Shaping a minibinder against a Paenibacillus DUF1436 protein

The binder covers a surface made mostly of strands and loops, where exposed aromatic rings lie among lysines, histidines and open backbone groups. The target is a DUF1436 family protein from an unclassified Paenibacillus, possibly a single domain of it, and the binder is a helical protein of 93 residues. All structures and outcomes here come from computation, with no affinity measured.

Target sequence: MNFDFKDVTVYVDKSNDLFFVPHGIWTVHKVTAEVNNIVELRHPYNTEELQSVIEESFKRCYSQEVDNDFPKVTAIEKHLKIKGYKKAIKNKKVVNLHWDEEGYQVTPTTYSDKKGYVHQEGNTFFLGKELNESSLAEALLKAIRLSEN

Starting binder: MISFEEFLKAFSKYADKKVSEELKEDFEFILKELMRYNPRFLDALVEMVEEGIDKNEIKEFIRAAIINNGMSISDDDLDKLVEAVIKVLKKFQ

Folding the sequences together gives this model.
């Protein structure tokens, strides 16, 4: 089962600690979903550390099957040891990191109780295939500032 | 296999008759978002409906896809979305 894209969901808490949730394989449904192979980066951090963690997070995509209790229990709930998705995501922003044949994209989101994290499509950063040492990190920092919880 | 554009047109016509304009717009937004980040989403639903998979299992799949994209939906609205999706897909069988 091959996918021509990768996604990483980045949760950002009020302390600016980062939780990078790679997407894995959900074989039963032939789609992808978040897996509990989270890379954590605690504030403070520099752009080199941030770039390295982003790259590791994409490397982790598809390394793991989706847990058999998903969606009853999500990856972020397991990682934080907090029962209940809404409780686990309280006061957190989300930024979506995406890769496909056209390159990397970073999309900020807006949270609402009715819809959850809605992608801010007009504010997507398109980075192309060619990256310098800090392109993803800089885009992520900008996207965090644009995101609303 | 139907295209997402064909599906969405049929969905819109069904929803026009069954739910408020606001709820229809919310459902269409959700469906578009699910397809953006998982191109197999519609194909998976088509396969489930063709195989006669139980409505509650289809509901849980759609709920999981919504959660996986960071979205949320009330259980009442999810029930309406699932019924609409199944009804529309059965027209293409």
């Amino acid at each position: 089962m091959n996918f021509d894209f990768k996604d990483v969901t980045v949760y950002v808490d009020k302390s600016n600690d980062l939780f990078f949730v790679p997407h894995g394989i959900w074989t039963v449904h032939k789609v992808t979903a978040e897996v509990n192979n989270i890379v954590e980066l605690r504030h403070p951090y520099n752009t080199e550390e941030l770039q390295s963690v982003i790259e590791e997070s994409f490397k982790r995509c598809y390394s793991q099957e989706v847990d058999n209790d998903f969606p009853k229990v999500t990856a972020i709930e397991k990682h934080l040891k907090i029962k209940g998705y809404k409780k686990a995501i309280k006061n957190k922003k989300v930024v979506n990191l995406h890769w496909d044949e056209e390159g990397y994209q970073v999309t900020p989101t807006t949270y609402s109780d009715k819809k959850g994290y809605v992608h801010q499509e007009g504010n997507t950063f398109f980075l192309g295939k060619e990256l310098n040492e800090s392109s993803l990190a800089e885009a992520l920092l900008k996207a965090i500032r644009l995101s609303e919880n | 296999m139907i295209s997402f554009e064909e599906f969405l047109k049929a969905f819109s016509k069904y929803a026009d008759k069954k739910v408020s304009e606001e709820l229809k717009e919310d459902f269409e937004f959700i469906l578009k978002e699910l397809m953006r980040y998982n191109p197999r989403f519609l194909d998976a639903l088509v396969e489930m409906v063709e195989e006669g998979i139980d409505k509650n299992e289809i509901k849980e799949f759609i709920r999981a896809a919504i959660i996986n994209n960071g979205m949320s939906i009330s259980d009442d609205d999810l029930d309406k979305l699932v019924e609409a999706v199944i009804k529309v897909l059965k027209k293409f069988q």

Substitutions always refer to the binder. Each design is compared with the parent sequence, meaning the best one found up to that point.

Q: What does M71L do in the loop after the binder's fourth helix?

A: Predicted affinity increases greatly, and L71 enters the parent sequence. Methionine rests against target K115, whereas leucine only grazes K115, G116 and Y117, and binder S72 now leans on K115. Such light contacts hardly explain the gain, though leucine may help seat the loop.

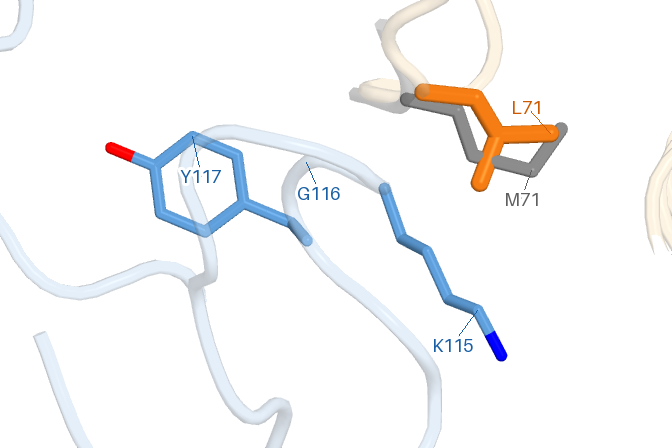
M71L near target K115, G116 and Y117, with the old side chain gray, the new one orange and target residues blue. Throughout, dashed lines are the polar contacts of just the one model drawn; only those that persist from model to model count as bonds in the text.

Q: How does N38D fare in the loop between the second and third helices?

A: Predicted binding is essentially unchanged, so the parent stays. Aspartate keeps asparagine's contact with target V31 and its hydrogen bonds to T32. It also reaches target F5, which binder P39 leaves, while binder R40 shifts from target K30 toward F3. Either small polar residue appears to serve.

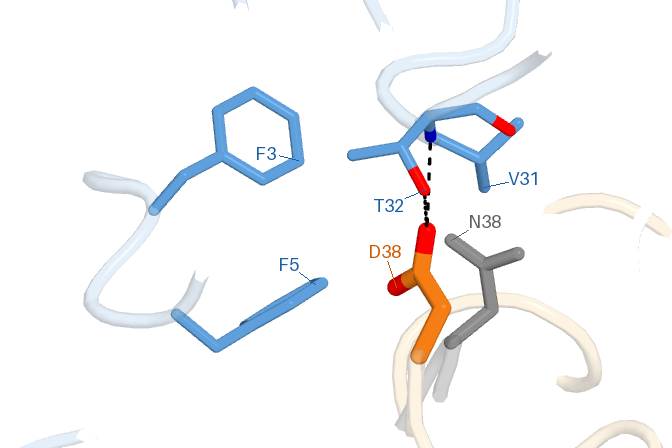
N38D with target F3, F5, V31 and T32.

Q: What happens with S72A, next to binder L71?

A: The design ranks about level and is not kept. Alanine preserves both the contact with target K115 and the backbone hydrogen bond to it, suggesting that the serine hydroxyl contributes little.

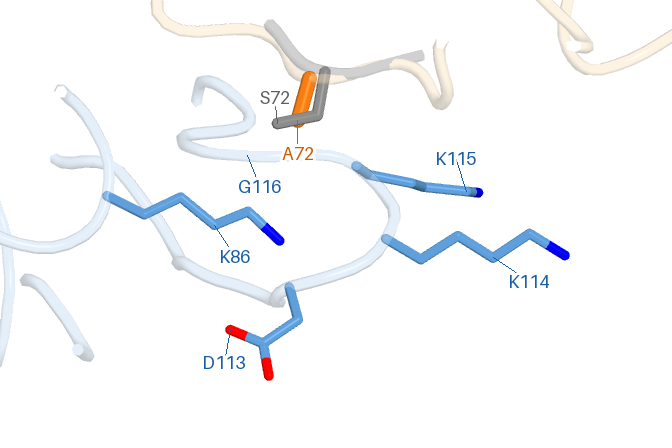
S72A with target K86 and D113 through G116.

Q: What about R40M/A64L/N68T, in the third and fourth helices?

A: Predicted binding is sharply reduced, and the parent stands. M40 cannot make arginine's hydrogen bond to the target K30 backbone. L64 retains target W26 and P71 but loses F70, while T68 still bonds to the target E34 backbone. The cost cannot be assigned to any one substitution.

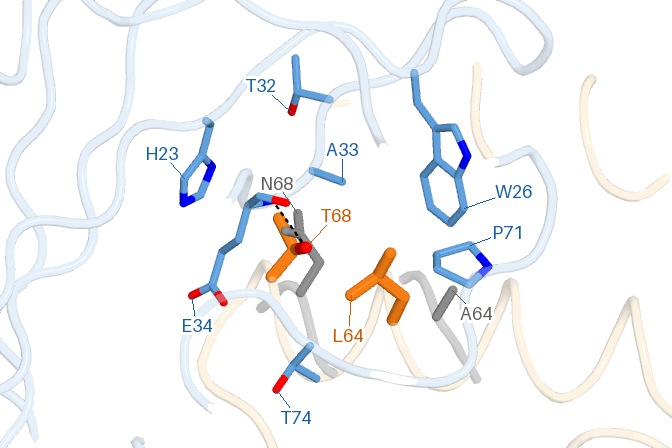
A64L and N68T with target residues including W26, A33, E34 and P71.

Q: What follows from E33K/Y37W/P39E, in and just after the second helix?

A: The design ranks far worse and is dropped. In the parent, binder E33 and Y37 hydrogen-bond to target H119, Y37 also bonds to target N96, and P39 lies against target F5. The variant has no reliably modelled placement, so its contacts cannot show which change matters.

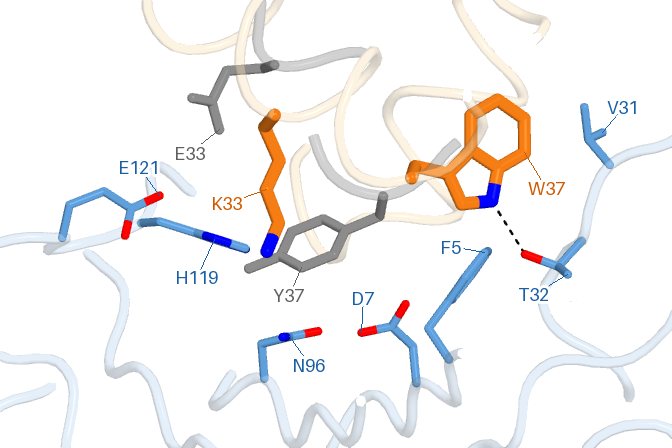
E33K and Y37W with target residues including D7, N96, H119 and E121.

Q: How does E33N/Y37R/R40Y compare?

A: Predicted affinity holds roughly steady, and the parent is retained. N33 removes a negative charge near target E121 but also gives up the bond to H119. R37 keeps hold of target H119, losing tyrosine's other partners. Y40 leaves target K30 to lie against F3 and F5 and bond to D4. Gains and losses may cancel.

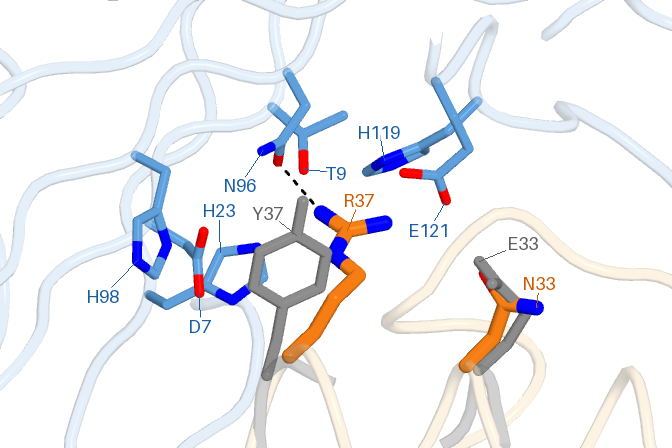
E33N and Y37R with target residues including D7, H119 and E121.

Q: What is the effect of R36Q/A64R, in the second and fourth helices?

A: The pair is computed to be highly unfavorable and is discarded. No dependable bound arrangement emerges. Glutamine cannot form binder R36's salt bridge with target E121, and arginine brings bulk and charge where alanine nestles against target W26, F70 and P71. Either could be responsible.

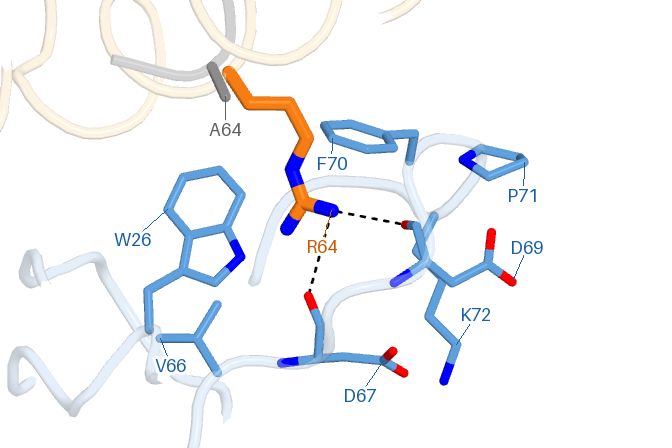
A64R with target residues including W26, F70 and P71.

Q: And E33F/A64Y/N68Q?

A: Predicted affinity decreases steeply, leaving the parent in place. The model cannot settle how this binder sits. Phenylalanine cannot supply E33's hydrogen bond to target H119, tyrosine may crowd target W26, and glutamine lengthens the side chain that reaches the target E34 backbone. Their effects are not separable.

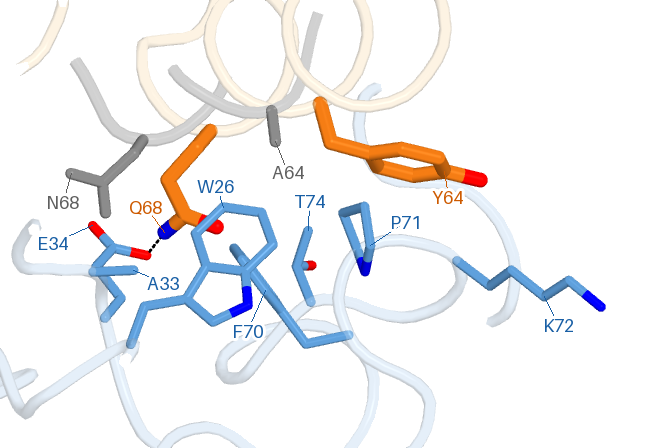
A64Y and N68Q with target residues including W26, A33, E34 and F70.

Q: What does I67W do in the fourth helix?

A: It ranks far worse and is set aside. Tryptophan touches target P71 just as isoleucine does, gaining no new partner. The contacts leave so large a loss unexplained, although the bulky ring may fit poorly.

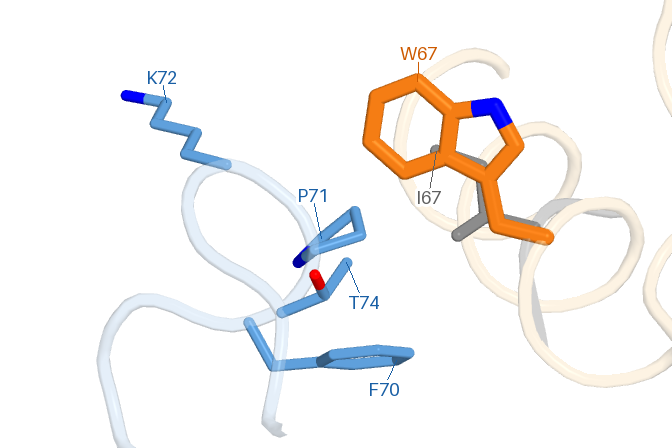
I67W with target F70, P71, K72 and T74.

Q: How does M48N fare in the third helix?

A: Predicted binding is greatly reduced, so methionine stays. Its nonpolar contact with target H29 becomes a hydrogen bond from asparagine. Covering the histidine ring seems to be worth more than bonding to it, perhaps because water competes for such a bond.

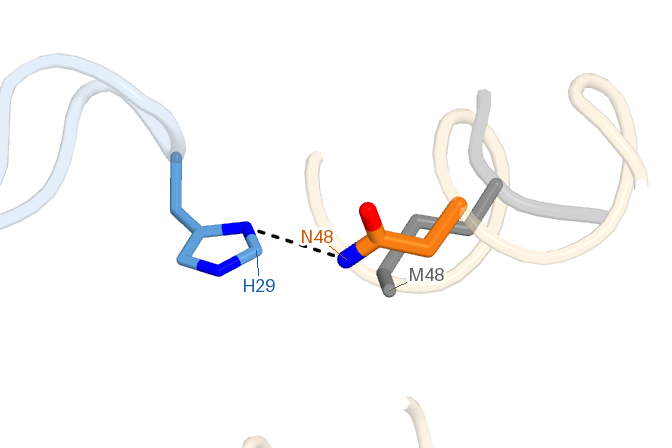
M48N with target H29.

Q: What comes of R40K, near the start of that helix?

A: Predicted affinity decreases, and arginine is kept. Arginine lies along target K30 and bonds to its backbone, while lysine merely brushes K30 and V31. Positive charge alone is evidently insufficient. Since tyrosine is tolerated here in combination, a flat group able to donate hydrogen bonds may be what helps.

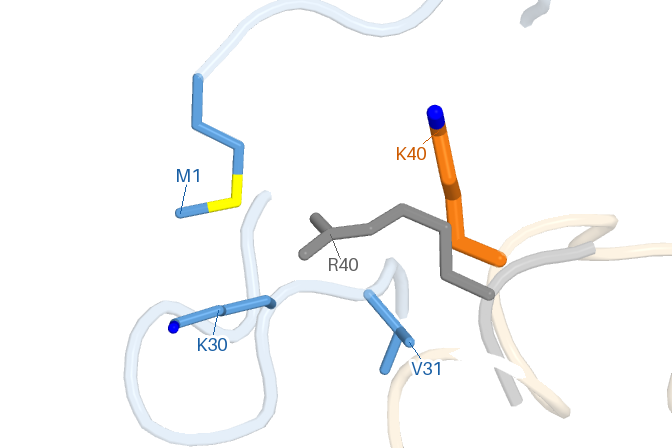
R40K with target M1, K30 and V31.

Q: What about A64M in the fourth helix?

A: It is computed to be unfavorable and is not adopted. Methionine meets the same target W26, F70 and P71 as alanine. A small residue probably lets the helix approach closely, which also fits the designs containing leucine, arginine or tyrosine here.

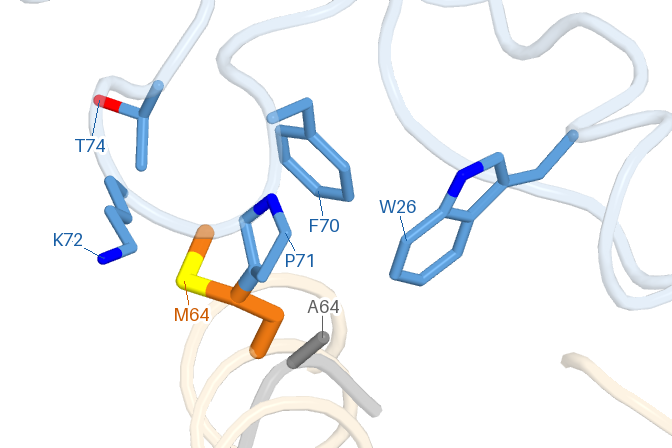
A64M with target residues including W26, F70 and P71.

Q: What happens with N38Q/S72L, in two separate binder loops?

A: Predicted binding is improved, and both join the parent sequence. Q38 keeps target V31 and a hydrogen bond to T32, but loses the bond to T32's backbone. L72 retains the backbone pairing with target K115 and extends to Y85, Y111 and G116. Leucine's nonpolar contact with these tyrosines is a plausible source of the gain, though it is not tested alone.

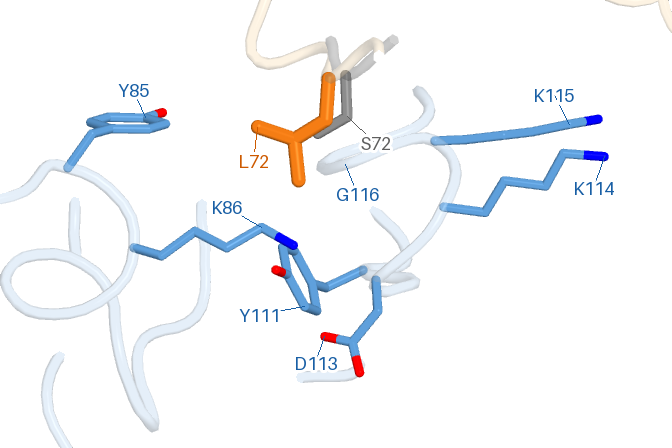
S72L with target residues including Y85, Y111, K115 and G116.

Q: How does Y37R/Q38D/G70S fare?

A: The design ranks better and becomes the parent. R37, ending the second helix, lies against target H119 as tyrosine does. D38 restores the bond to the target T32 backbone. S70, in the loop after the fourth helix, keeps its backbone pairing with target Y117, adds side-chain contact there and bonds to target Y11. Binder E57, E60 and F61 also gain target F70. The credit belongs to the combination.

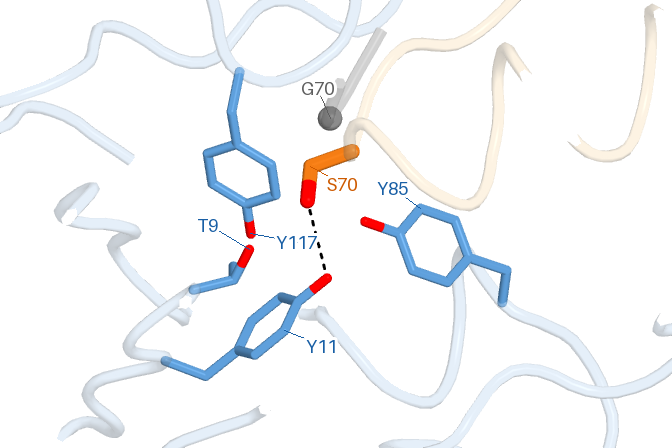
G70S with target T9, Y11, Y85 and Y117.

Q: What is the result of D38E/R40E?

A: Predicted affinity decreases, so the parent is unchanged. E38 preserves the bonds to target T32, and E40 moves from target F3 to K30. Farther off, binder N68 trades target E34 for T32 and binder I67 loses target T74. This may reflect a shifted fourth helix, but neither substitution can be singled out.

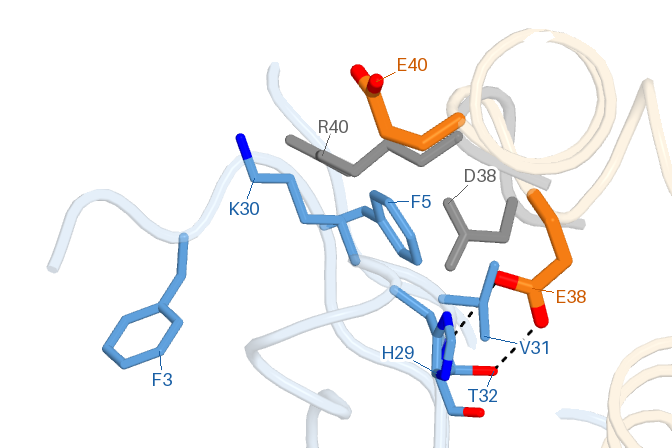
D38E and R40E with target residues including F3, K30, V31 and T32.

Q: What does S70A do?

A: Predicted binding is about the same, and serine remains. Alanine loses the hydrogen bond to target Y11 while keeping the backbone pairing and contact with Y117. The hydroxyl therefore looks dispensable and is unlikely to explain the earlier gain.

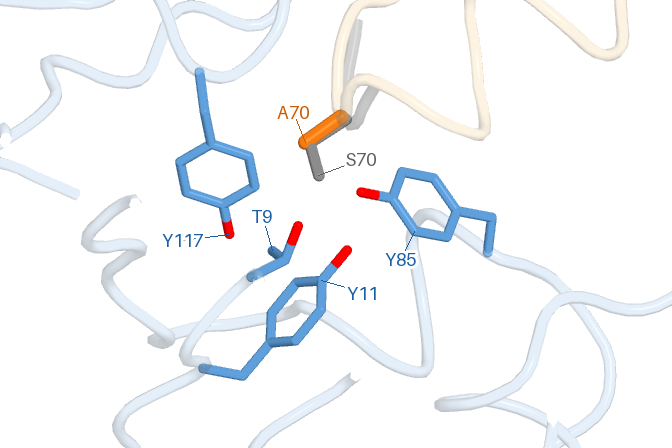
S70A with target T9, Y11, Y85 and Y117.

Q: How does F29W/P39A/F61Y compare?

A: The combination is computed to be unfavorable and is left out. W29, in the second helix, keeps target K115 and V118, but A39 loses proline's contact with target F5. Y61, in the fourth helix, holds target H29 and V31 while losing W26 and F70. Thinner aromatic contact may explain the result, with each substitution's share unknown.

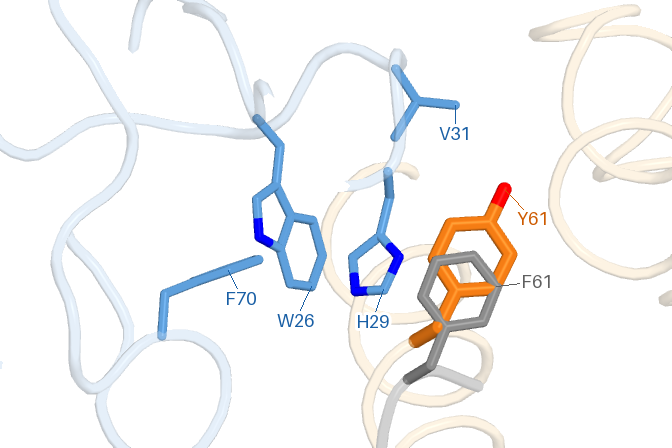
F61Y with target W26, H29, V31 and F70.

Q: What about L71V?

A: It ranks worse, and leucine stays. Valine still skims target K115 and G116 but no longer reaches Y117, and binder R36 and R37 change partners. With methionine also ranking below leucine, shape seems to matter here beyond being nonpolar.

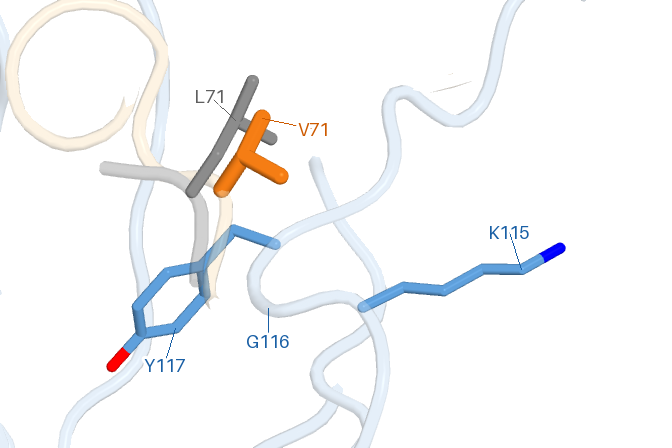
L71V with target K115, G116 and Y117.

The best design overall carries Y37R/N38D/G70S/M71L/S72L. It ranks far better than the start, and its interface is modelled with confidence.

Final binder: MISFEEFLKAFSKYADKKVSEELKEDFEFILKELMRRDPRFLDALVEMVEEGIDKNEIKEFIRAAIINNSLLISDDDLDKLVEAVIKVLKKFQ

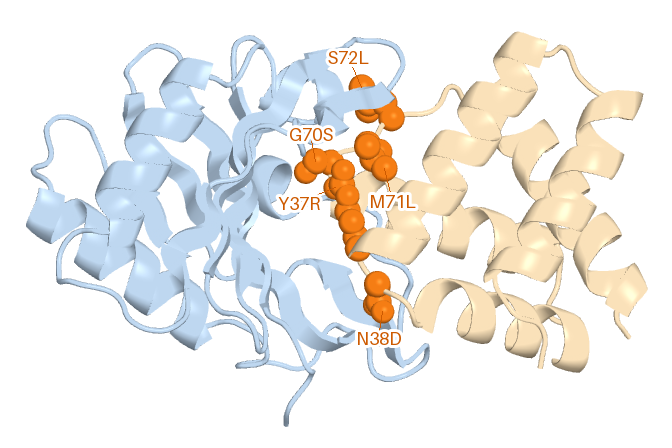
The final complex, with the target pale blue, the binder pale orange and side chains that differ from the start as orange spheres.

For this target, the predictions favor a binder loop whose backbone pairs with target K115 and Y117. Leucine at binder 71 has the clearest support, alongside serine or alanine at 70 and, less certainly, leucine at 72 reaching target Y85 and Y111. Around target W26, H29 and F70, they favor the binder's nonpolar M48 and F61, a small residue at 64 and isoleucine at 67.

Polar contacts complete the modelled interface: aspartate or asparagine at binder 38 bonds to target T32, binder N68 to the target E34 backbone, and binder E22, D26 and R36 pair with the opposite charges of target K114 and E121, though those roles are not tested by removing each alone. The predictions argue against bulk at binder 64, tryptophan at 67, asparagine at 48, lysine at 40 and methionine or valine at 71.